# Antibody Fv variants against a CENP-V/GFA domain protein

The target is a CENP-V/GFA domain-containing protein from the Telluria group, and the sequence may cover just one domain of it.

Target sequence: MLKGSCLCGGVVYHADGKVRDASHCYCTMCQKGHGAGAGSYVNVGNAGLTYERGAELVTEFASSEAGRRGFCRVCGSTLYWRSTREPDNIAIALGTLEPEYDGPVQRELYTDTKPAWLPKA

Starting Fv: VH: QITLKESGPTLVKPTQTLTLTCTFSGFSLDDDFVEVSWIRQPPGKALEWLASINQNGHKSYNPSLKSRLTVTKDTSKNQVVLTMTNMDPVDTATYYCARLTFEETIYWGQGTLVTVSS VL: DIQMTQSPSSLSTSVGDRVTITCRASQDLYKFLAWYQQKPGKAPKLLIYDADKLASGVASRFSGSGSGTDFTFTISSLQPEDVATYFCQQELTLRLTFGQGTKLEIK

The predicted pose of the binder on its target:
Amino acid sequence: MLKGSCLCGGVVYHADGKVRDASHCYCTMCQKGHGAGAGSYVNVGNAGLTYERGAELVTEFASSEAGRRGFCRVCGSTLYWRSTREPDNIAIALGTLEPEYDGPVQRELYTDTKPAWLPKA
Amino acid sequence: QITLKESGPTLVKPTQTLTLTCTFSGFSLDDDFVEVSWIRQPPGKALEWLASINQNGHKSYNPSLKSRLTVTKDTSKNQVVLTMTNMDPVDTATYYCARLTFEETIYWGQGTLVTVSS
Amino acid sequence: DIQMTQSPSSLSTSVGDRVTITCRASQDLYKFLAWYQQKPGKAPKLLIYDADKLASGVASRFSGSGSGTDFTFTISSLQPEDVATYFCQQELTLRLTFGQGTKLEIK
């Protein structure tokens, strides 16, 4: 079971689904959506998030016809990405997890758009 | 229902430029994490990835063929176009377009056989 | 690039026999490997994803196993309609790579 919260603490969640994998995504949508060099996610199956607090603070931005990016409207923390075409999966932003995610990150996606200002490995 | 269909010439002469169009439905090139790829298969041989274009227009190419390939998209028509220059008989293959899903599943077009012959 | 080595390159066996095909990756794929069936003139058909998960509408005689670098595809009881080429594909990266294929024939 994964647990997490936003920066202000107004949103607190857990996810009971099974971890499928984790990734760093360097596509330009993830860069803009997070204001960062990547979006970093853990994919969890068979579930959405269960909110222990602040479900009403969660706002979704429709980044495309199918894409939905959830964030806390008070502090702006990006919480997740999901597809309306793939309801059995949610990609949870790794930086919102408490305790820190300690599993492997198996995939790096869209490395051809990885920003030059990020450190090389 | 996701569908993809390749169209273009089935016969090309050596040195000519091949242009193939992938027309698709059931998804948008503007969707998050969407990538459309071109893959070819010479008769009796393994599949070979050629090029991909993602939702923001970023393009990736097979390094061994990069100087000969261009991929572009037309979001208003739900199309992705592959151009391959300086065709040679060894480029005779079935050419597929495919949609990559983040979850593992490739949705394939039906494929189009392109023969390169004098 | 991730190299995929598939074995055997061809296999001839009888209806009802158990068929086993292996795929070895040049690096750890975890469970991110798919198996496809391809008949002449047709697009590849997904059979198995995530190493061991059966794709929708695929007969239960098909199965997959393995993780890491070594993966196995099995047909528990070969049927006449299973004559095809089978190949693996790594699901770890978007820069697709494929096994060279195994031609399956009936004696």

The site spans a helical patch at target Thr28 to Cys30, strand residues including Tyr41, Trp81, Arg107 and Leu109, and loops around Ser64, Glu86 and Tyr110. All three heavy-chain CDRs reach this surface, while the light chain sits mainly along target Gln106 to Tyr110. Numbering is sequential within each chain.

All structures and changes in binding described here are computed rather than measured. Each mutant is compared with the baseline, the best design up to that point.

## Light Phe32 to Tyr

Light Phe32, in CDR-L1, rests against target Asp21 and Gln106. The Tyr mutant is less likely to bind, by the model, and Phe stays. No reliable pose emerges, so the contacts cannot explain the cost of the added hydroxyl.

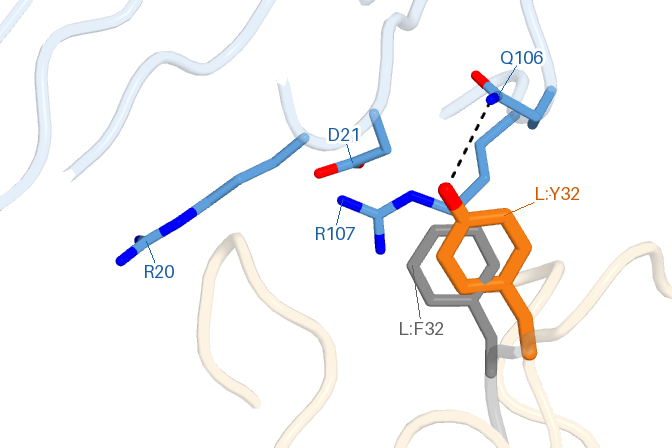
Light Phe32 to Tyr, with the old side chain in gray, the new one in orange, and target Arg20, Asp21, Gln106 and Arg107 in blue. In every panel, a dashed line is a polar contact in that particular model; the text counts only contacts that most of the models share.

## Heavy Asp32 to Tyr

Heavy Asp32, in CDR-H1, forms a salt bridge with target Arg69, hydrogen-bonds to Ser63, Ser64 and Trp81, and touches Met29. The predicted effect of Tyr is negative, so Asp is kept. The mutant's placement is uncertain, but a bulky neutral ring probably cannot replace a carboxylate held by so many polar partners.

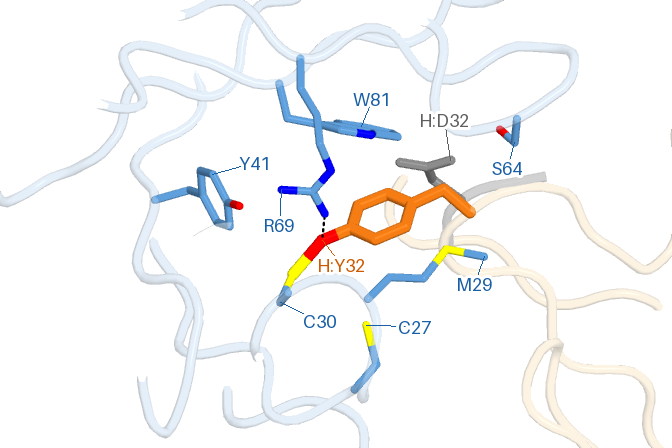
Heavy Asp32 to Tyr, among target Met29, Ser64, Arg69 and Trp81.

## Light Tyr30 to Leu

Light Tyr30, in CDR-L1, lies against target Gln106. With Leu here the design ranks worse, and the baseline is unchanged. A flat ring may cover the glutamine better than a branched side chain, though there is no dependable structure of the mutant complex to support this.

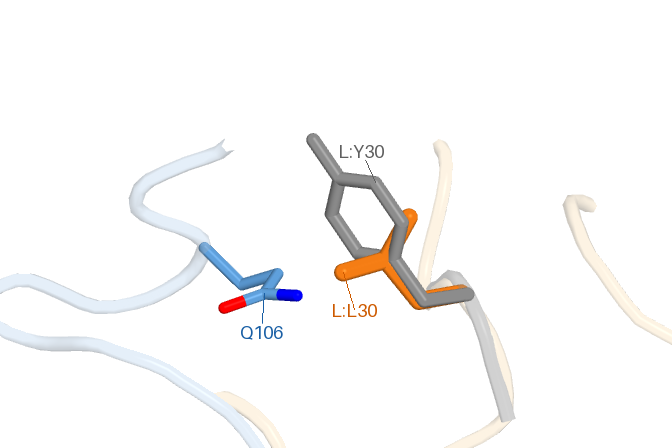
Light Tyr30 to Leu beside target Gln106, with the mutant superimposed on the baseline pose.

## Heavy Glu103 to Phe

Heavy Glu103, in CDR-H3, holds its negative charge close to that of target Glu86. Replacing it with Phe is expected to enhance affinity greatly, and this mutant becomes the baseline.

The new ring packs against target Asn43 and Trp81. Elsewhere, heavy Phe102 gains packing with target Arg107, and the hydrogen bond to target Asp112 passes from heavy Ser60 to heavy Asn54. Heavy His58 loses contact with target Thr113, as does light Leu94 with target Leu109. The gain probably combines relief of charge repulsion with burial of an aromatic surface.

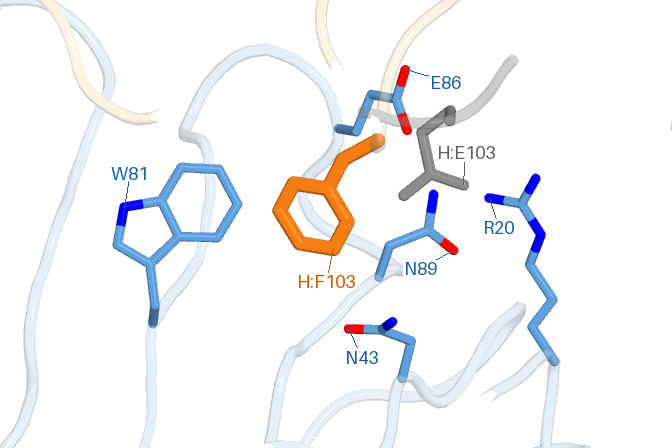
Heavy Glu103 to Phe, with target Arg20, Asn43, Trp81, Glu86 and Asn89.

## Heavy Glu104 to Phe

In the new baseline, neighbouring heavy Glu104 hydrogen-bonds to target Ser83 and presses against the like-charged Glu86. Phe is predicted to stabilize the complex by a large margin, and it is carried forward alongside heavy Phe103.

Heavy Phe104 lies on target Arg107 and Leu109, whose long and nonpolar side chains, respectively, offer good surfaces for a ring. Heavy Thr101 now hydrogen-bonds to target Glu86, and heavy Phe33 reaches target Cys27. Backbone hydrogen bonds from the heavy chain to target Tyr110 and Arg107 are lost. Better packing and a neutral partner for the target's acid seem to outweigh that loss.

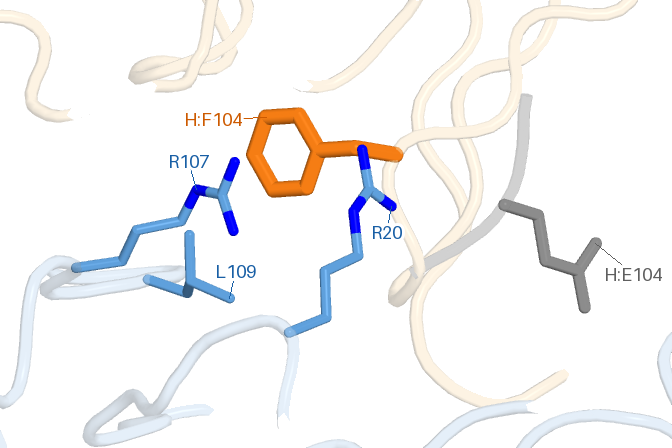
Heavy Glu104 to Phe near target Arg20, Arg107 and Leu109, with the previous binder overlaid on the new pose.

## Light Leu92 to Ile

Light Leu92, in CDR-L3, hydrogen-bonds through its backbone to target Arg107. The Ile mutant ranks worse and is set aside. Ile touches target Gln106 and Arg107, but the hydrogen bond is absent. Branching next to the main chain may disturb the geometry that bond needs.

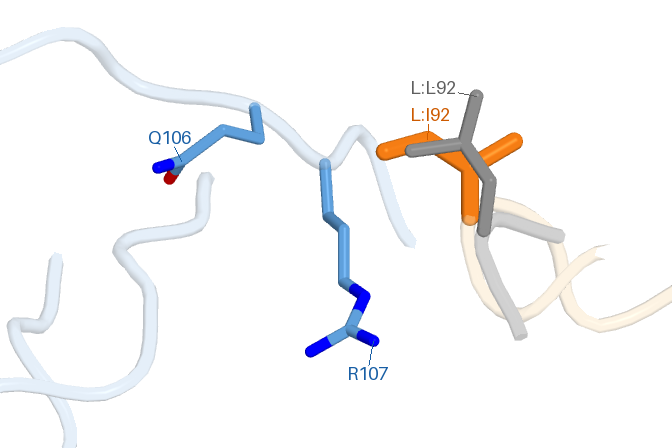
Light Leu92 to Ile, next to target Gln106 and Arg107.

## Heavy Phe33 to His

Heavy Phe33, in CDR-H1, nestles against target Cys25, Cys27, Cys30 and Trp81. The predicted effect of His is roughly neutral, and the baseline keeps Phe.

His retains the contacts with target Cys30 and Trp81 and adds a backbone hydrogen bond to Tyr110. Heavy Asp31 gains hydrogen bonds to target Ser64 and Glu65, while light Leu92 loses its bond to target Arg107. The new polar contacts may about offset the losses.

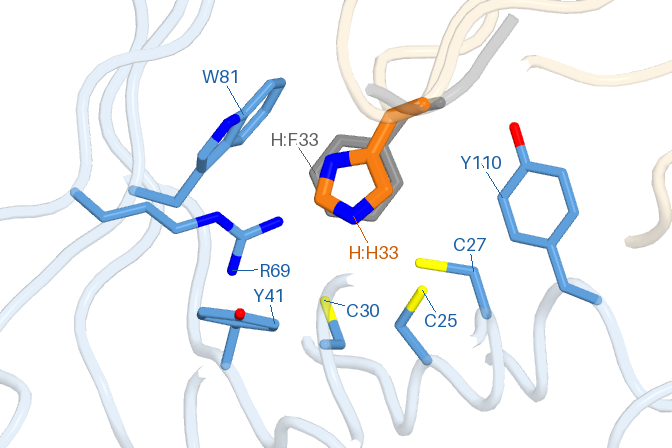
Heavy Phe33 to His, with target Cys25, Cys27, Cys30, Trp81 and Tyr110.

## Heavy Phe103 to Tyr

Heavy Phe103 now sits among target Asn43, Trp81, Glu86, Asn89 and Ile90, with its backbone hydrogen-bonded to Arg20. Tyr is expected to reduce affinity sharply, so Phe remains.

Tyr keeps most of these neighbours but loses target Ile90 and the Arg20 bond. The hydrogen bond from heavy Thr101 to target Glu86 also goes, along with some packing by heavy Phe33 and Phe102. The pocket likely has no good place for a hydroxyl, so the ring shifts and unsettles nearby contacts.

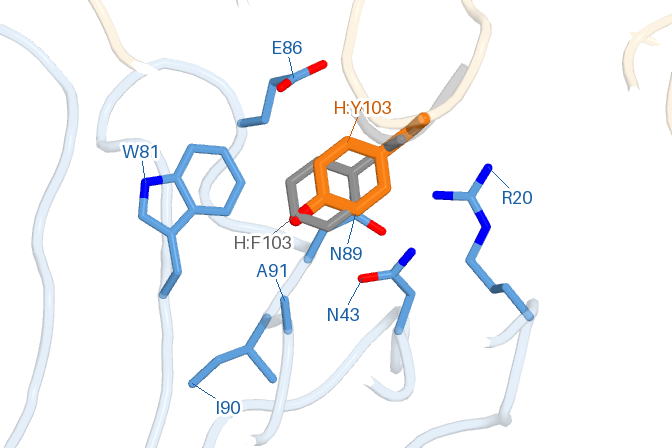
Heavy Phe103 to Tyr, surrounded by target Asn43, Trp81, Glu86, Asn89 and Ile90.

## Light Asp50 to Ser

Light Asp50, in CDR-L2, lies against target Arg20 and forms a salt bridge with it. Ser is predicted to destabilize the complex and is not adopted. The short, neutral side chain finds no consistent partner on the target, which points to the lost charge pair as the cause.

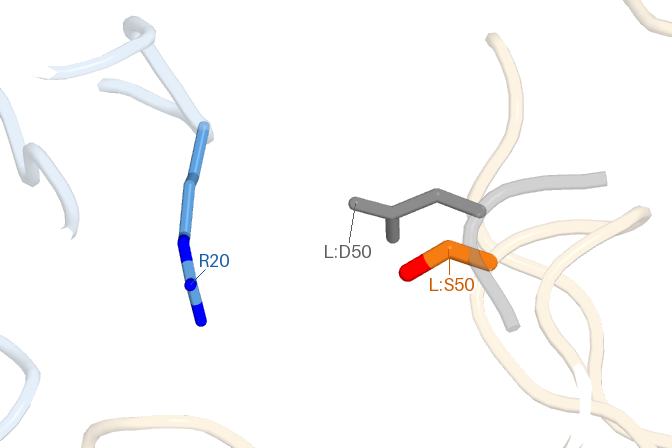
Light Asp50 to Ser, with target Arg20.

## Heavy Phe102 to Met

Heavy Phe102, in CDR-H3, contacts target Tyr41, Asn43, Trp81 and Leu109. By the model, the Met mutant is less likely to bind, and the baseline stands.

Met occupies much the same place, exchanging target Asn43 for Ala91, while heavy Phe33 loses target Cys27. New CDR-H1 contacts with target Arg85 and Ala66 apparently do not compensate. A rigid ring probably fits this aromatic patch better than a flexible chain.

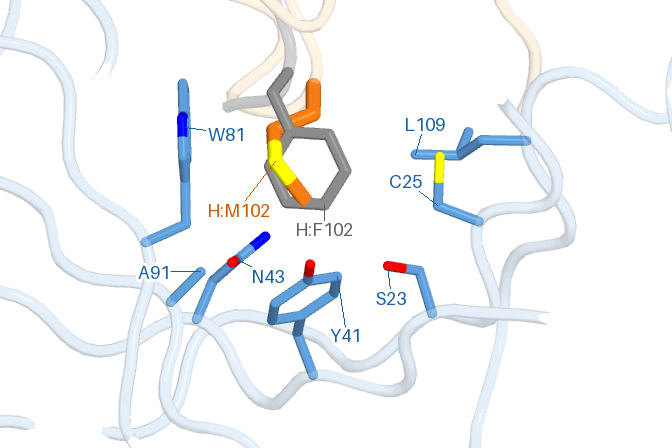
Heavy Phe102 to Met, among target Tyr41, Asn43, Trp81, Ala91 and Leu109.

## Light Leu92 to Asn

This mutation puts a polar side chain in place of light Leu92, whose backbone bonds to target Arg107. The predicted effect is strongly negative, and Leu is retained.

Asn only grazes target Gln106 and Arg107, the backbone bond is gone, and heavy Phe33 slips from target Cys27. Together with the Ile result, this suggests that both the shape and the nonpolar character of Leu help seat CDR-L3.

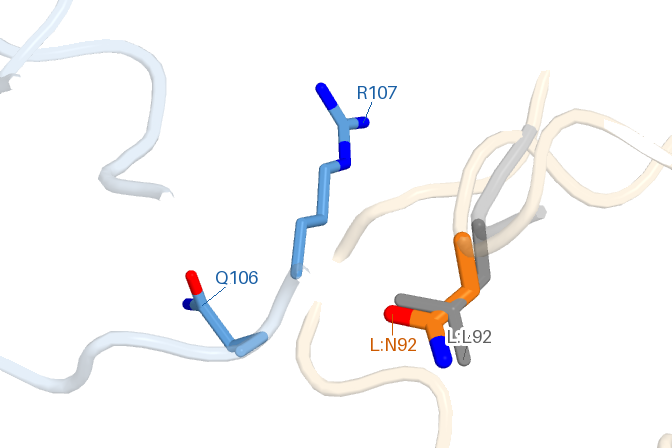
Light Leu92 to Asn, beside target Gln106 and Arg107.

## Light Asp50 to Trp

Here a large aromatic replaces light Asp50, the salt-bridge partner of target Arg20. The mutant ranks worse, leaving Asp in place. Trp still lies against the arginine but offers no opposite charge. As with Ser, the likely cost is the missing salt bridge.

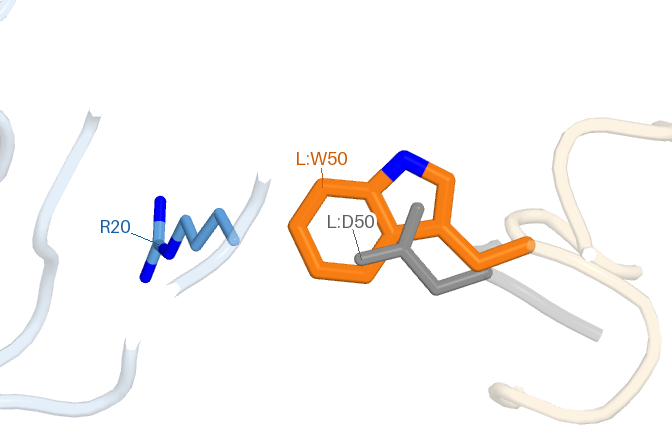
Light Asp50 to Trp, with target Arg20.

## Heavy Asp31 to Glu

Heavy Asp31, in CDR-H1, touches target Ser64 and forms a salt bridge with Arg85. Lengthening it to Glu is expected to enhance affinity, and the mutation joins the baseline.

Glu gives up the salt bridge and instead hydrogen-bonds to target Ser64 and the backbone of Glu65, Ala66 and Gly67. Heavy Phe27 now rests on target Arg85. The extra methylene seems to let the carboxylate reach the loop's backbone amides, a benefit that apparently exceeds any repulsion from target Glu65.

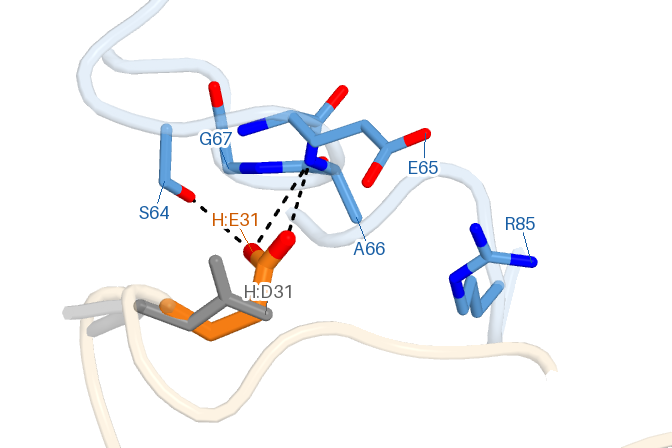
Heavy Asp31 to Glu, with target Ser64, Glu65, Ala66, Gly67 and Arg85.

## Light Lys53 to Thr

Light Lys53, in CDR-L2, makes no lasting contact with the target. The Thr mutant ranks about the same and is not carried forward. Thr hydrogen-bonds to target Lys18, and light Tyr49 meets target Arg20. These peripheral contacts may be too exposed to water to add much.

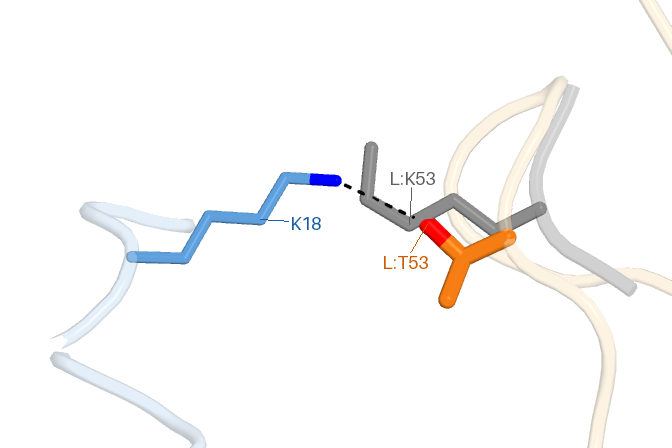
Light Lys53 to Thr, near target Lys18.

## Heavy Asp31 to Glu, Glu103 to Phe and Glu104 to Phe together

The best design of the series carries these three heavy-chain mutations and an unchanged light chain. It ranks far better than the start, and its interface is modelled with confidence.

Final Fv: VH: QITLKESGPTLVKPTQTLTLTCTFSGFSLDEDFVEVSWIRQPPGKALEWLASINQNGHKSYNPSLKSRLTVTKDTSKNQVVLTMTNMDPVDTATYYCARLTFFFTIYWGQGTLVTVSS VL: DIQMTQSPSSLSTSVGDRVTITCRASQDLYKFLAWYQQKPGKAPKLLIYDADKLASGVASRFSGSGSGTDFTFTISSLQPEDVATYFCQQELTLRLTFGQGTKLEIK

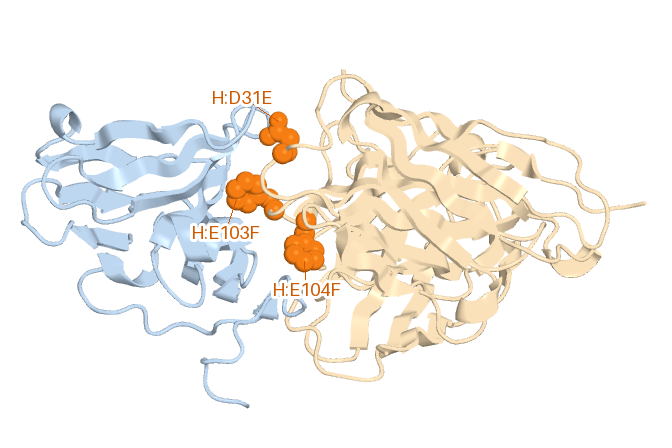
The whole final complex, with the target in pale blue, the binder in pale orange and the side chains that differ from the start as orange spheres.

## What this target wants from a binder

The predictions favor an aromatic CDR-H3, with Phe at heavy 102, 103 and 104 covering the target's strands around Tyr41, Trp81, Ile90, Arg107 and Leu109. Target Glu86 is better met by neutral hydroxyls, as on heavy Thr101 and Thr105, than by acids.

Acids are favored where they have specific partners: Glu at heavy 31 for the target's Ser64 to Gly67 segment, Asp at heavy 32 for target Arg69 and the nearby serines, and Asp at light 50 for target Arg20. Around target Gln106 and Arg107, the preferred light-chain residues are Tyr30, Phe32 and Leu92. There is some latitude at heavy 33, which accepts Phe or His, and at light 53, which accepts Lys or Thr.

The predictions argue against Glu at heavy 103 or 104, Met at heavy 102, and removing the charge at heavy 32 or light 50. They also caution against seemingly mild swaps: Tyr for Phe at light 32 or especially heavy 103, and Ile or especially Asn at light 92.